Substitutions in a minibinder against an HPt domain-containing protein

The target was an HPt domain-containing protein from Nitrosopumilus sp.

Target sequence: MSDEFIKIATEEINEEISELDKLLSTCQNDANIFSSADKFQQHTHKIKGLSPMMGKEELDSFSAILDSLLKKMIGGMTINGIFNDMRDSVSLMKQSMSEPDCDLAEIKSRISKSLNNLK

Starting binder, 91 residues: MDEEESQEYILSVIKKLFPDNAEDIDLDSIKDGDVSPGGLYLGFENHKDEMTKEELELLAEILEIALKELGNLVPTKFLKKFIEEVKKEIS

Co-folded model of the target and the binder:
Amino acid sequence: MSDEFIKIATEEINEEISELDKLLSTCQNDANIFSSADKFQQHTHKIKGLSPMMGKEELDSFSAILDSLLKKMIGGMTINGIFNDMRDSVSLMKQSMSEPDCDLAEIKSRISKSLNNLK
Amino acid sequence: MDEEESQEYILSVIKKLFPDNAEDIDLDSIKDGDVSPGGLYLGFENHKDEMTKEELELLAEILEIALKELGNLVPTKFLKKFIEEVKKEIS
């Protein structure tokens, strides 16, 4: 595996996480997340697409679940508490890029539960 | 070609080029009609010595389609470099 491609993927993932932080800073509640779901999803989709390059199964599976939830929200689904879940998700993804033992299990469980409970 | 048609074409080509590795790259992304550029790169790296020129040209084609048609949904820097590497393997 090329170190250059790992470097490019790492830089691009960190850029997308930074954009998620900026987008979150414009939000104050669940309704703001719903109204911007398409913009959030553009960033999570890129992270999902690159996460296999990082060799971190937890980030890979988490980014996929988060992207799937955002696709459902673009389709009109609403989720109570999504503002807090999104804020925690972005913070933990950022942490996972710099800390090799970052635990994503709890936030992944919350997102998966929300995804499984959608009509 | 719209985004859904582009995604379907890209998936059909990937299944043709990497039939065994499609399960390993990202099964949930395939079910959702999505393609993981990182996973696809890893498949290319593992199989490039076994790929024909025609297969490599087809791979380059779908990567170009992804950049052109899926724009805001695909990692542009990564895909541009990936295309360069595929074309280098062709020549």
């Amino acid at each position: 595996m090329s170190d250059e491609f790992i470097k490019i993927a790492t830089e691009e993932i960190n850029e997308e996480i930074s954009e998620l932080d900026k987008l979150l800073s414009t939000c104050q509640n669940d309704a703001n997340i719903f109204s911007s779901a398409d913009k959030f999803q553009q960033h999570t989709h890129k992270i999902k697409g690159l996460s296999p390059m990082m060799g971190k199964e937890e980030l890979d599976s988490f980014s996929a679940i988060l992207d799937s939830l955002l696709k459902k929200m673009i389709g009109g689904m609403t989720i109570n508490g999504i503002f807090n879940d999104m804020r925690d998700s972005v913070s933990l993804m950022k942490q996972s890029m710099s800390e090799p033992d970052c635990d994503l299990a709890e936030i992944k469980s919350r997102i998966s539960k929300s995804l499984n409970n959608l009509k | 070609m719209d985004e859904e048609e582009s995604q379907e074409y890209i998936l059909s080509v990937i299944k043709k080029l990497f039939p065994d590795n499609a399960e390993d790259i990202d099964l949930d992304s395939i079910k959702d009609g999505d393609v993981s550029p990182g996973g696809l790169y890893l498949g290319f790296e593992n199989h490039k010595d076994e790929m024909t020129k025609e297969e490599l040209e087809l791979l380059a084609e779908i990567l170009e389609i992804a950049l052109k048609e899926l724009g805001n949904l695909v990692p542009t820097k990564f895909l541009k470099k990936f295309i360069e590497e595929v074309k280098k393997e062709i020549s």

All structures and outcomes below were computed, with a prediction rather than a laboratory measurement deciding how each variant fared.

The binder bearing Pro75→Trp and Lys77→Arg was predicted to engage the target far less tightly than the starting design. The binder's loop residue Pro75 had rested against target Glu12 and Leu50. Tryptophan kept Leu50 but reached toward target His45, Lys46 and Gly49, while binder Asn72 and Leu73 lost contact with target Gln42. In helix 5, Arg77 added salt bridges to target Glu11 and Glu12 to the existing one with Glu15, but lost its backbone hydrogen bond to Glu12. The bulky indole may have displaced the loop, although the two effects could not be separated.

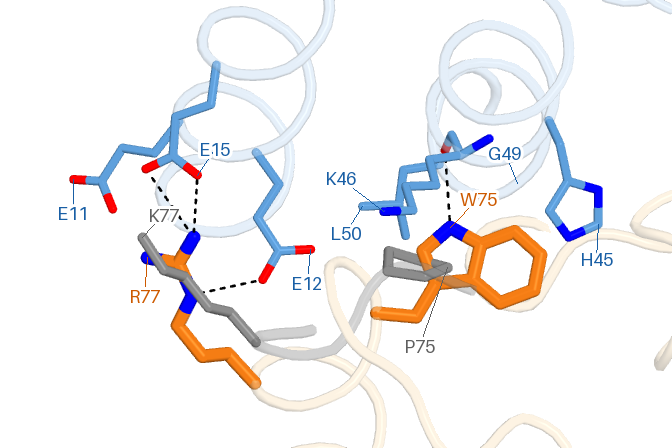
Pro75→Trp and Lys77→Arg with target Glu11, Glu12, Glu15, His45, Lys46, Gly49 and Leu50; old side chains are gray, new ones orange and target residues blue. Only one of the repeated predictions is pictured each time, with dashes for its possible hydrogen bonds; some don't hold up in repeat predictions, and the text doesn't count them.

Computationally, the binder carrying Tyr41→Val bound unfavorably compared with the starting design. Both residues, in binder helix 3, touched target Phe5 and Met53, and binder Phe82 gained contact with Phe5. The contact pattern did not explain the decline, but a short, branched valine plausibly covered this hydrophobic patch less fully than an aromatic ring.

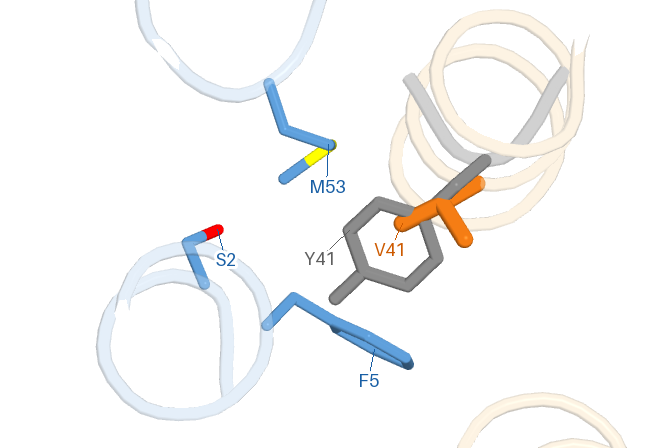
Tyr41→Val with target Ser2, Phe5 and Met53.

Given Pro75→Tyr and Phe78→Tyr, the model expected greatly diminished binding. Tyr75 hydrogen-bonded to target His45 and left Glu12. Phe78, in binder helix 5, had nestled among target Phe5, Ile8, Ala9, Leu50 and Met53; tyrosine lost Ile8 and formed a hydrogen bond to Glu12 in place of the earlier backbone one. Binder Asp34 also lost its salt bridges to target Lys48 and Lys71. Either a large ring in the loop or a hydroxyl in a nonpolar site could have been responsible.

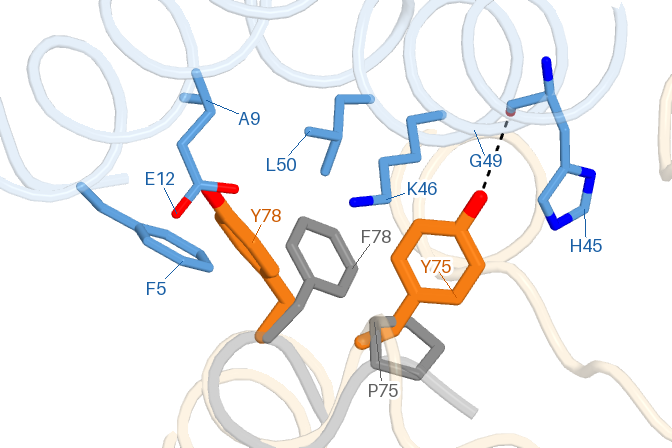
Pro75→Tyr and Phe78→Tyr, the old binder overlaid on the new pose, with target Phe5, Ala9, Glu12, His45, Lys46, Gly49 and Leu50.

Phe78→Leu was predicted to destabilize the complex severely. Leucine preserved the backbone hydrogen bond to target Glu12 and the contacts with Phe5, Ala9 and Leu50, but no longer reached Ile8 or Met53. Elsewhere, binder Asp32 replaced Asp34 as the partner of target Lys71. Hydrophobicity alone therefore appeared insufficient at position 78, where the broad phenyl ring spanned more of the site.

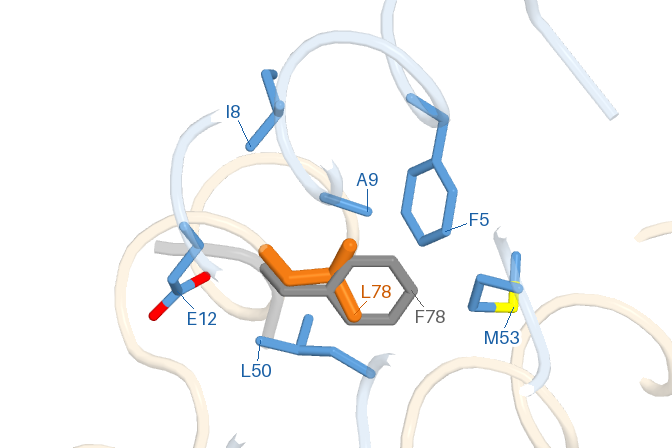
Phe78→Leu with target Phe5, Ile8, Ala9, Glu12, Leu50 and Met53.

The binder bearing Tyr41→Phe and Ile65→Phe was predicted to engage the target more tightly than the starting design. Phe41 retained target Phe5 and Met53, and binder Ser36 settled against target Gly49. Position 65, in helix 4, made no persistent contact with the target as either residue. Removing the hydroxyl may have suited the nonpolar patch, or Phe65 may have altered the binder's internal packing; neither was tested alone. Both substitutions were carried forward, and this variant became the current lead.

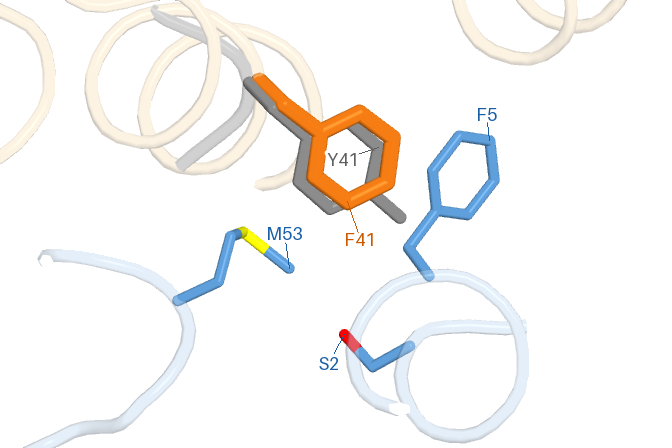
Tyr41→Phe with target Ser2, Phe5 and Met53.

Computationally, the binder carrying Leu42→Phe and Phe82→Gln bound very unfavorably compared with the current lead. In helix 3, Phe42 kept leucine's contacts with target Pro52 and Met53 and added Met1. In helix 5, Gln82 lay against target Phe5, which Phe82 had only grazed. However, binder Ser36 lost both its packing and its hydrogen bond with target Gly49. The larger ring may have shifted helix 3, or the polar glutamine may have weakened the binder's own packing.

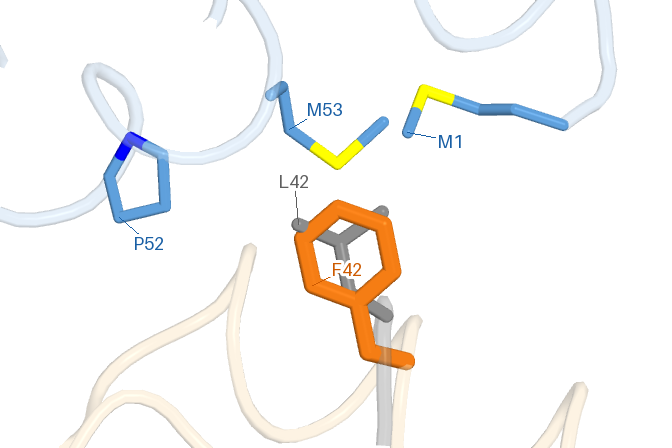
Leu42→Phe with target Met1, Pro52 and Met53.

Given Val74→His, the model expected diminished binding. This binder loop position remained peripheral: valine brushed target Lys46, and histidine brushed Lys46 and His45. Binder Gly33 gained a backbone hydrogen bond to target His45, but Asp34 lost its hydrogen bond to that residue and its salt bridge to target Lys48. The cost thus seemed indirect, as histidine made no firm contact of its own.

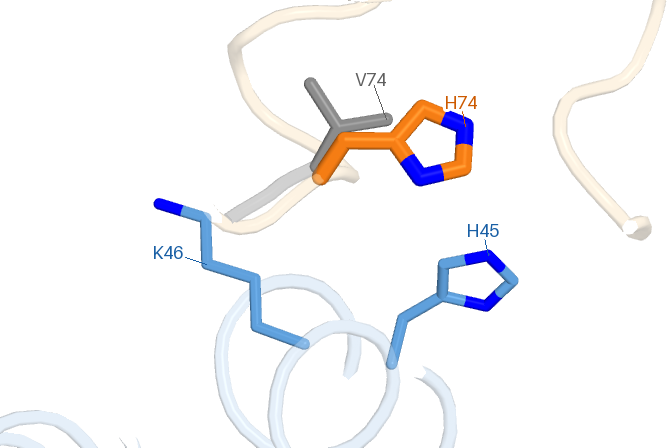
Val74→His with target His45 and Lys46.

Pro75→His was predicted to destabilize the complex markedly. Histidine gave up proline's contact with target Leu50 and only skimmed Lys46. The flanking binder residues also let go, Leu73 from target Gln42 and Thr76 from its backbone hydrogen bond with target Glu12. This single substitution suggested that the compact, rigid proline both covered Leu50 and positioned the start of helix 5.

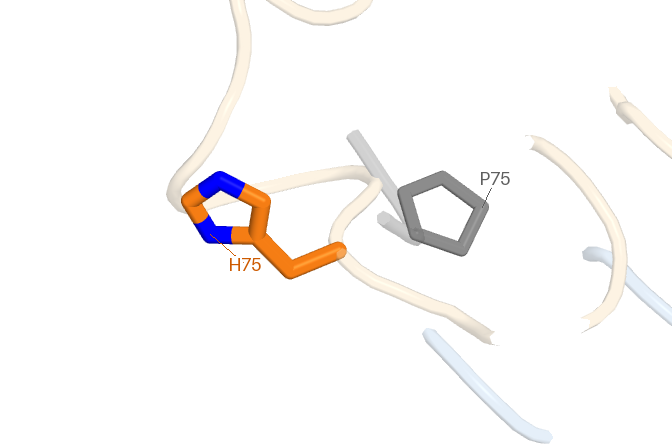
Pro75→His, the old binder overlaid on the new pose, with no target residue close enough to draw.

The binder bearing Asp34→Asn and Pro75→Asn was predicted to engage the target much less tightly than the current lead. The binder's loop residue Asp34 had hydrogen-bonded to target His45 and paired with Lys48 and Lys71, despite lying near the like-charged target Asp67. Neutral asparagine retained only glancing contacts. Asn75 touched target Leu50 and hydrogen-bonded to the backbone of Lys46, yet binder Thr76 again lost its bond to target Glu12. Loss of the charge and loss of the proline were both plausible causes.

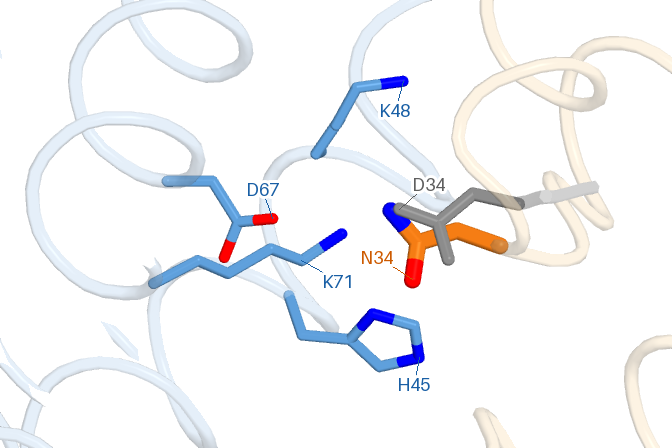
Asp34→Asn with target His45, Lys48, Asp67 and Lys71.

Computationally, the binder carrying Asp32→Tyr and Gly39→Asn bound unfavorably compared with the current lead. The loop residue Asp32 had lightly touched target Ser68 and Lys71, whereas tyrosine found no lasting partner. In helix 3, Gly39 had sat at the margin of target Gly49 and Pro52, and asparagine pressed against Pro52. Binder Leu73 lost a backbone hydrogen bond to target His45. The added side chain may have crowded a close approach, though its effect was not isolated.

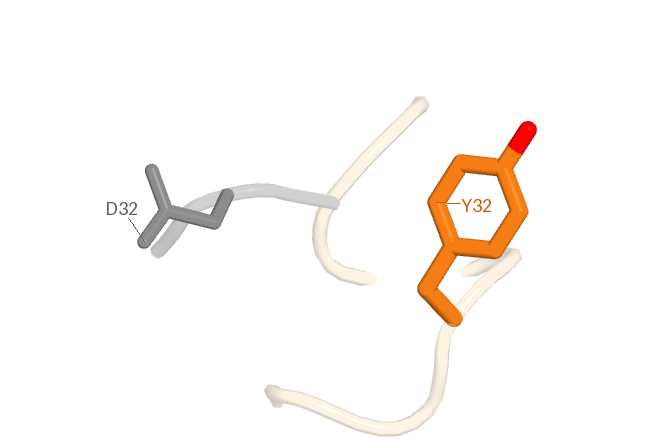
Asp32→Tyr, the old binder overlaid on the new pose, with no target residue close enough to draw.

Given Ser36→Arg, the model expected improved binding. Serine, in the binder loop before helix 3, had touched target Gly49 and hydrogen-bonded to its backbone. Arginine gave up that bond but extended along target Lys48, Gly49 and Pro52 and formed a salt bridge with Asp60. Binder Lys31 gained a backbone hydrogen bond to target Lys48 and contact with Ala64, while binder Asp34 and Leu73 lost hydrogen bonds to target His45. The long side chain probably helped by covering more surface and delivering a positive charge to an acidic residue. This variant became the current lead, adding Arg36 to Phe41 and Phe65.

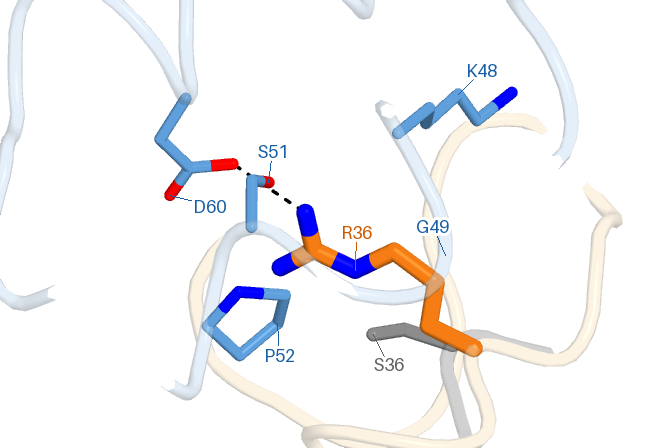
Ser36→Arg with target Lys48, Gly49, Ser51, Pro52 and Asp60.

Together, Ile25→Leu and Gly39→Asp were predicted to destabilize the complex. Loop position 25 stayed away from the target with either side chain. Asp39 lay against target Pro52, as asparagine had, and binder Lys31 lost its contacts with target Lys48 and Ala64. Binder Asp34 also slipped off target His45. The change at position 39 was the more direct suspect, but this pair could not establish that.

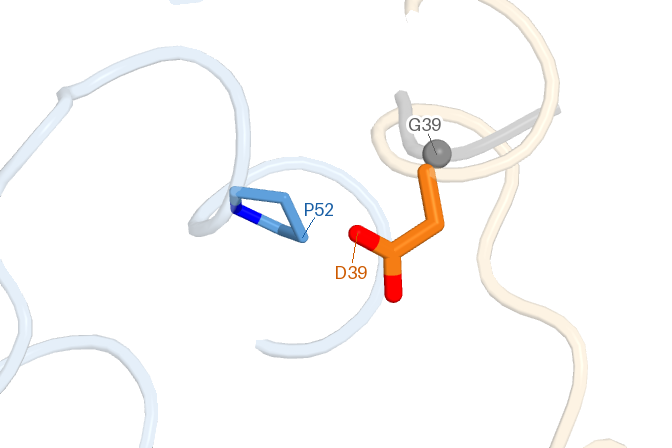
Gly39→Asp, in the variant also carrying Ile25→Leu, with target Pro52.

The binder bearing Gly39→Asp alone was predicted to engage the target less tightly than the current lead. Aspartate again met target Pro52, and binder Lys31 again parted from target Lys48 and Ala64. The substitution at position 39 was therefore sufficient for a decline. Taken with the asparagine variant, this suggested that the site left little room for a side chain, at least a polar one.

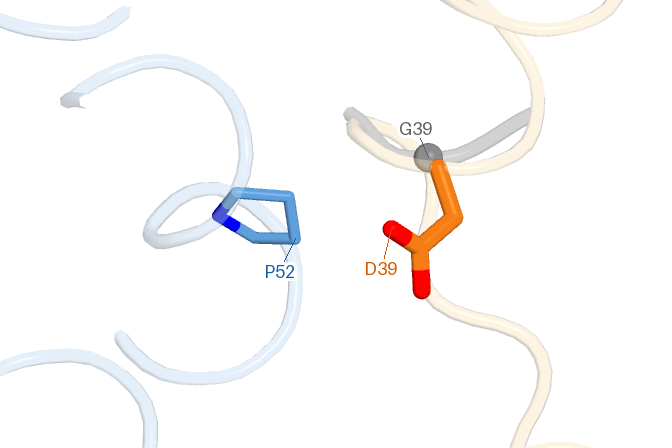
Gly39→Asp with target Pro52.

Computationally, the binder carrying Lys77→Arg bound unfavorably compared with the current lead. Arginine kept lysine's interactions with target Glu12 and Glu15 and added a salt bridge to Glu11. New hydrogen bonds formed from the binder loops to target His45 and Lys46, but binder Lys31 lost target Lys48 and Ala64, and Asp34 no longer lay against His45. The local contacts did not explain the result; an extra salt bridge, probably solvent-exposed, may not have offset the rearrangement elsewhere.

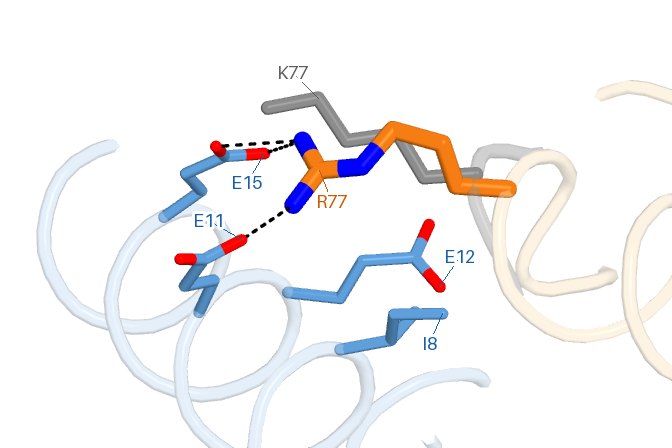
Lys77→Arg with target Ile8, Glu11, Glu12 and Glu15.

Given Ile14→Phe, the model expected sharply diminished binding. Neither residue, in binder helix 1, maintained contact with the target. Nevertheless, binder Lys31 lost its hold on target Lys48 and Ala64, and Asp34 its packing against target His45, while Leu73 regained a backbone hydrogen bond to His45. Similar losses had accompanied smaller declines, so they did not account for this one. The larger ring may have disturbed the fold supporting the interface.

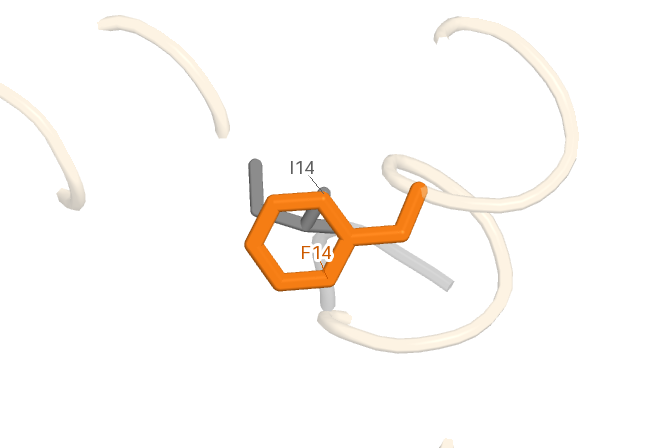
Ile14→Phe, the old binder overlaid on the new pose, with no target residue close enough to draw.

Phe78→Arg was predicted to destabilize the complex severely. The model could not place this variant reliably on the target, so no new contacts could be assigned. The substitution put a flexible, charged side chain where phenylalanine had joined target Phe5, Ile8, Ala9, Leu50 and Met53. Together with the leucine and tyrosine variants, it suggested that this site favored a large, wholly nonpolar ring.

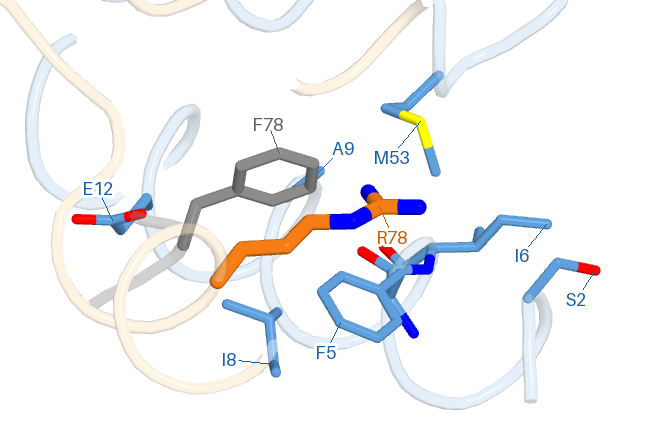
Phe78→Arg, the variant overlaid on the earlier design's pose, with target Ser2, Phe5, Ile6, Ile8, Ala9, Glu12 and Met53.

The binder bearing Asp24→Pro and Lys81→Ala was predicted to engage the target less tightly than the current lead. Loop position 24 had no stable target partner before or after. In helix 5, Lys81 had formed a salt bridge with target Glu4 and lain across Phe5 and Ile8; alanine kept only Phe5. Binder residues 31 to 33 also rearranged, making new backbone hydrogen bonds to target His45, Lys71 and Lys48, while Lys31 left target Ala64. Either the shortened side chain or the constrained loop could have caused the decline.

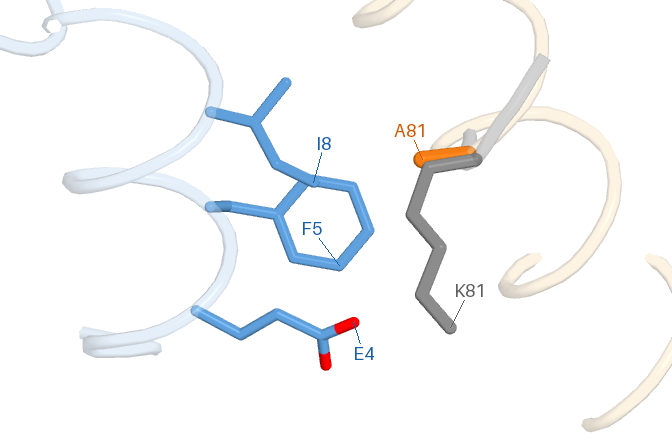
Lys81→Ala, in the variant also carrying Asp24→Pro, with target Glu4, Phe5 and Ile8.

Computationally, the binder carrying Lys81→Ala alone bound comparably to the current lead. Alanine again lost target Glu4 and Ile8, and binder Lys31 lost its hydrogen bond to target Lys48, while binder Leu73 and Pro75 gained contacts with target His45 and Glu12, respectively. The Glu4 salt bridge thus appeared dispensable, implicating Asp24→Pro, alone or in combination, in the preceding decline. The substitution was not carried forward.

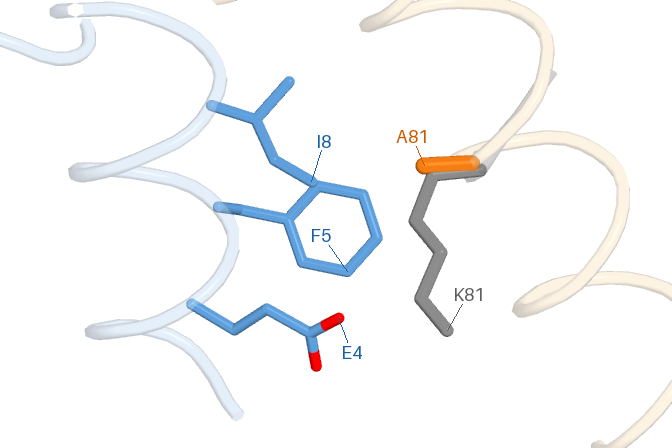
Lys81→Ala with target Glu4, Phe5 and Ile8.

The best design overall carried Ser36→Arg, Tyr41→Phe and Ile65→Phe. It was predicted to bind far better than the starting design, and its interface was modelled with confidence.

Final binder sequence: MDEEESQEYILSVIKKLFPDNAEDIDLDSIKDGDVRPGGLFLGFENHKDEMTKEELELLAEILEFALKELGNLVPTKFLKKFIEEVKKEIS

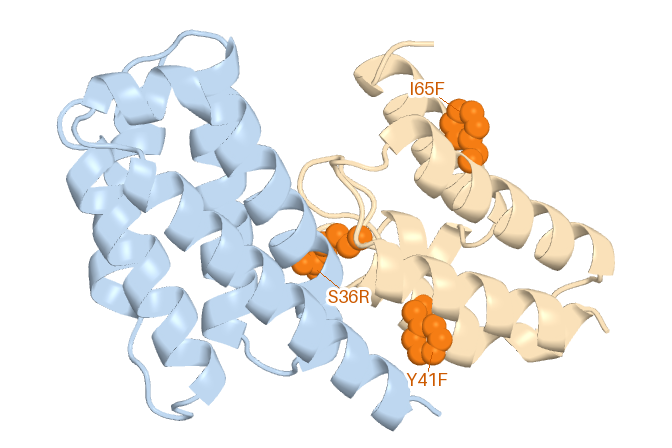
The whole final complex, with the target pale blue, the binder pale orange and the side chains that differ from the start as orange spheres.

The predictions favored a binder that covered the target's hydrophobic patch of Phe5, Ile8, Ala9, Leu50, Pro52 and Met53 with closely fitted nonpolar side chains. On the binder, this meant phenylalanine at 78, proline at 75 and an aromatic ring at 41, with Leu42 alongside; the gain with Phe41 could not be separated from Phe65. Around that patch, the preferred design placed the long, positive Arg36 toward target Asp60, the acidic Asp34 toward target Lys48 and Lys71, and Lys77 toward target Glu15, although Asp34 was never changed alone. Backbone hydrogen bonds tied binder Gly38 to target Gly49 and the start of helix 5 to target Glu12, and glycine was favored at binder position 39. Binder Lys81 could be shortened without predicted cost.

The predictions disfavored a smaller or charged residue at binder position 78, valine at 41, histidine at 74, arginine at 77, polar side chains at 39 and every variant that replaced Pro75. Added bulk at position 14 was also costly, despite lying away from the target. Extra contacts were not in themselves a sign of improvement, since several variants gained them while losing established ones elsewhere.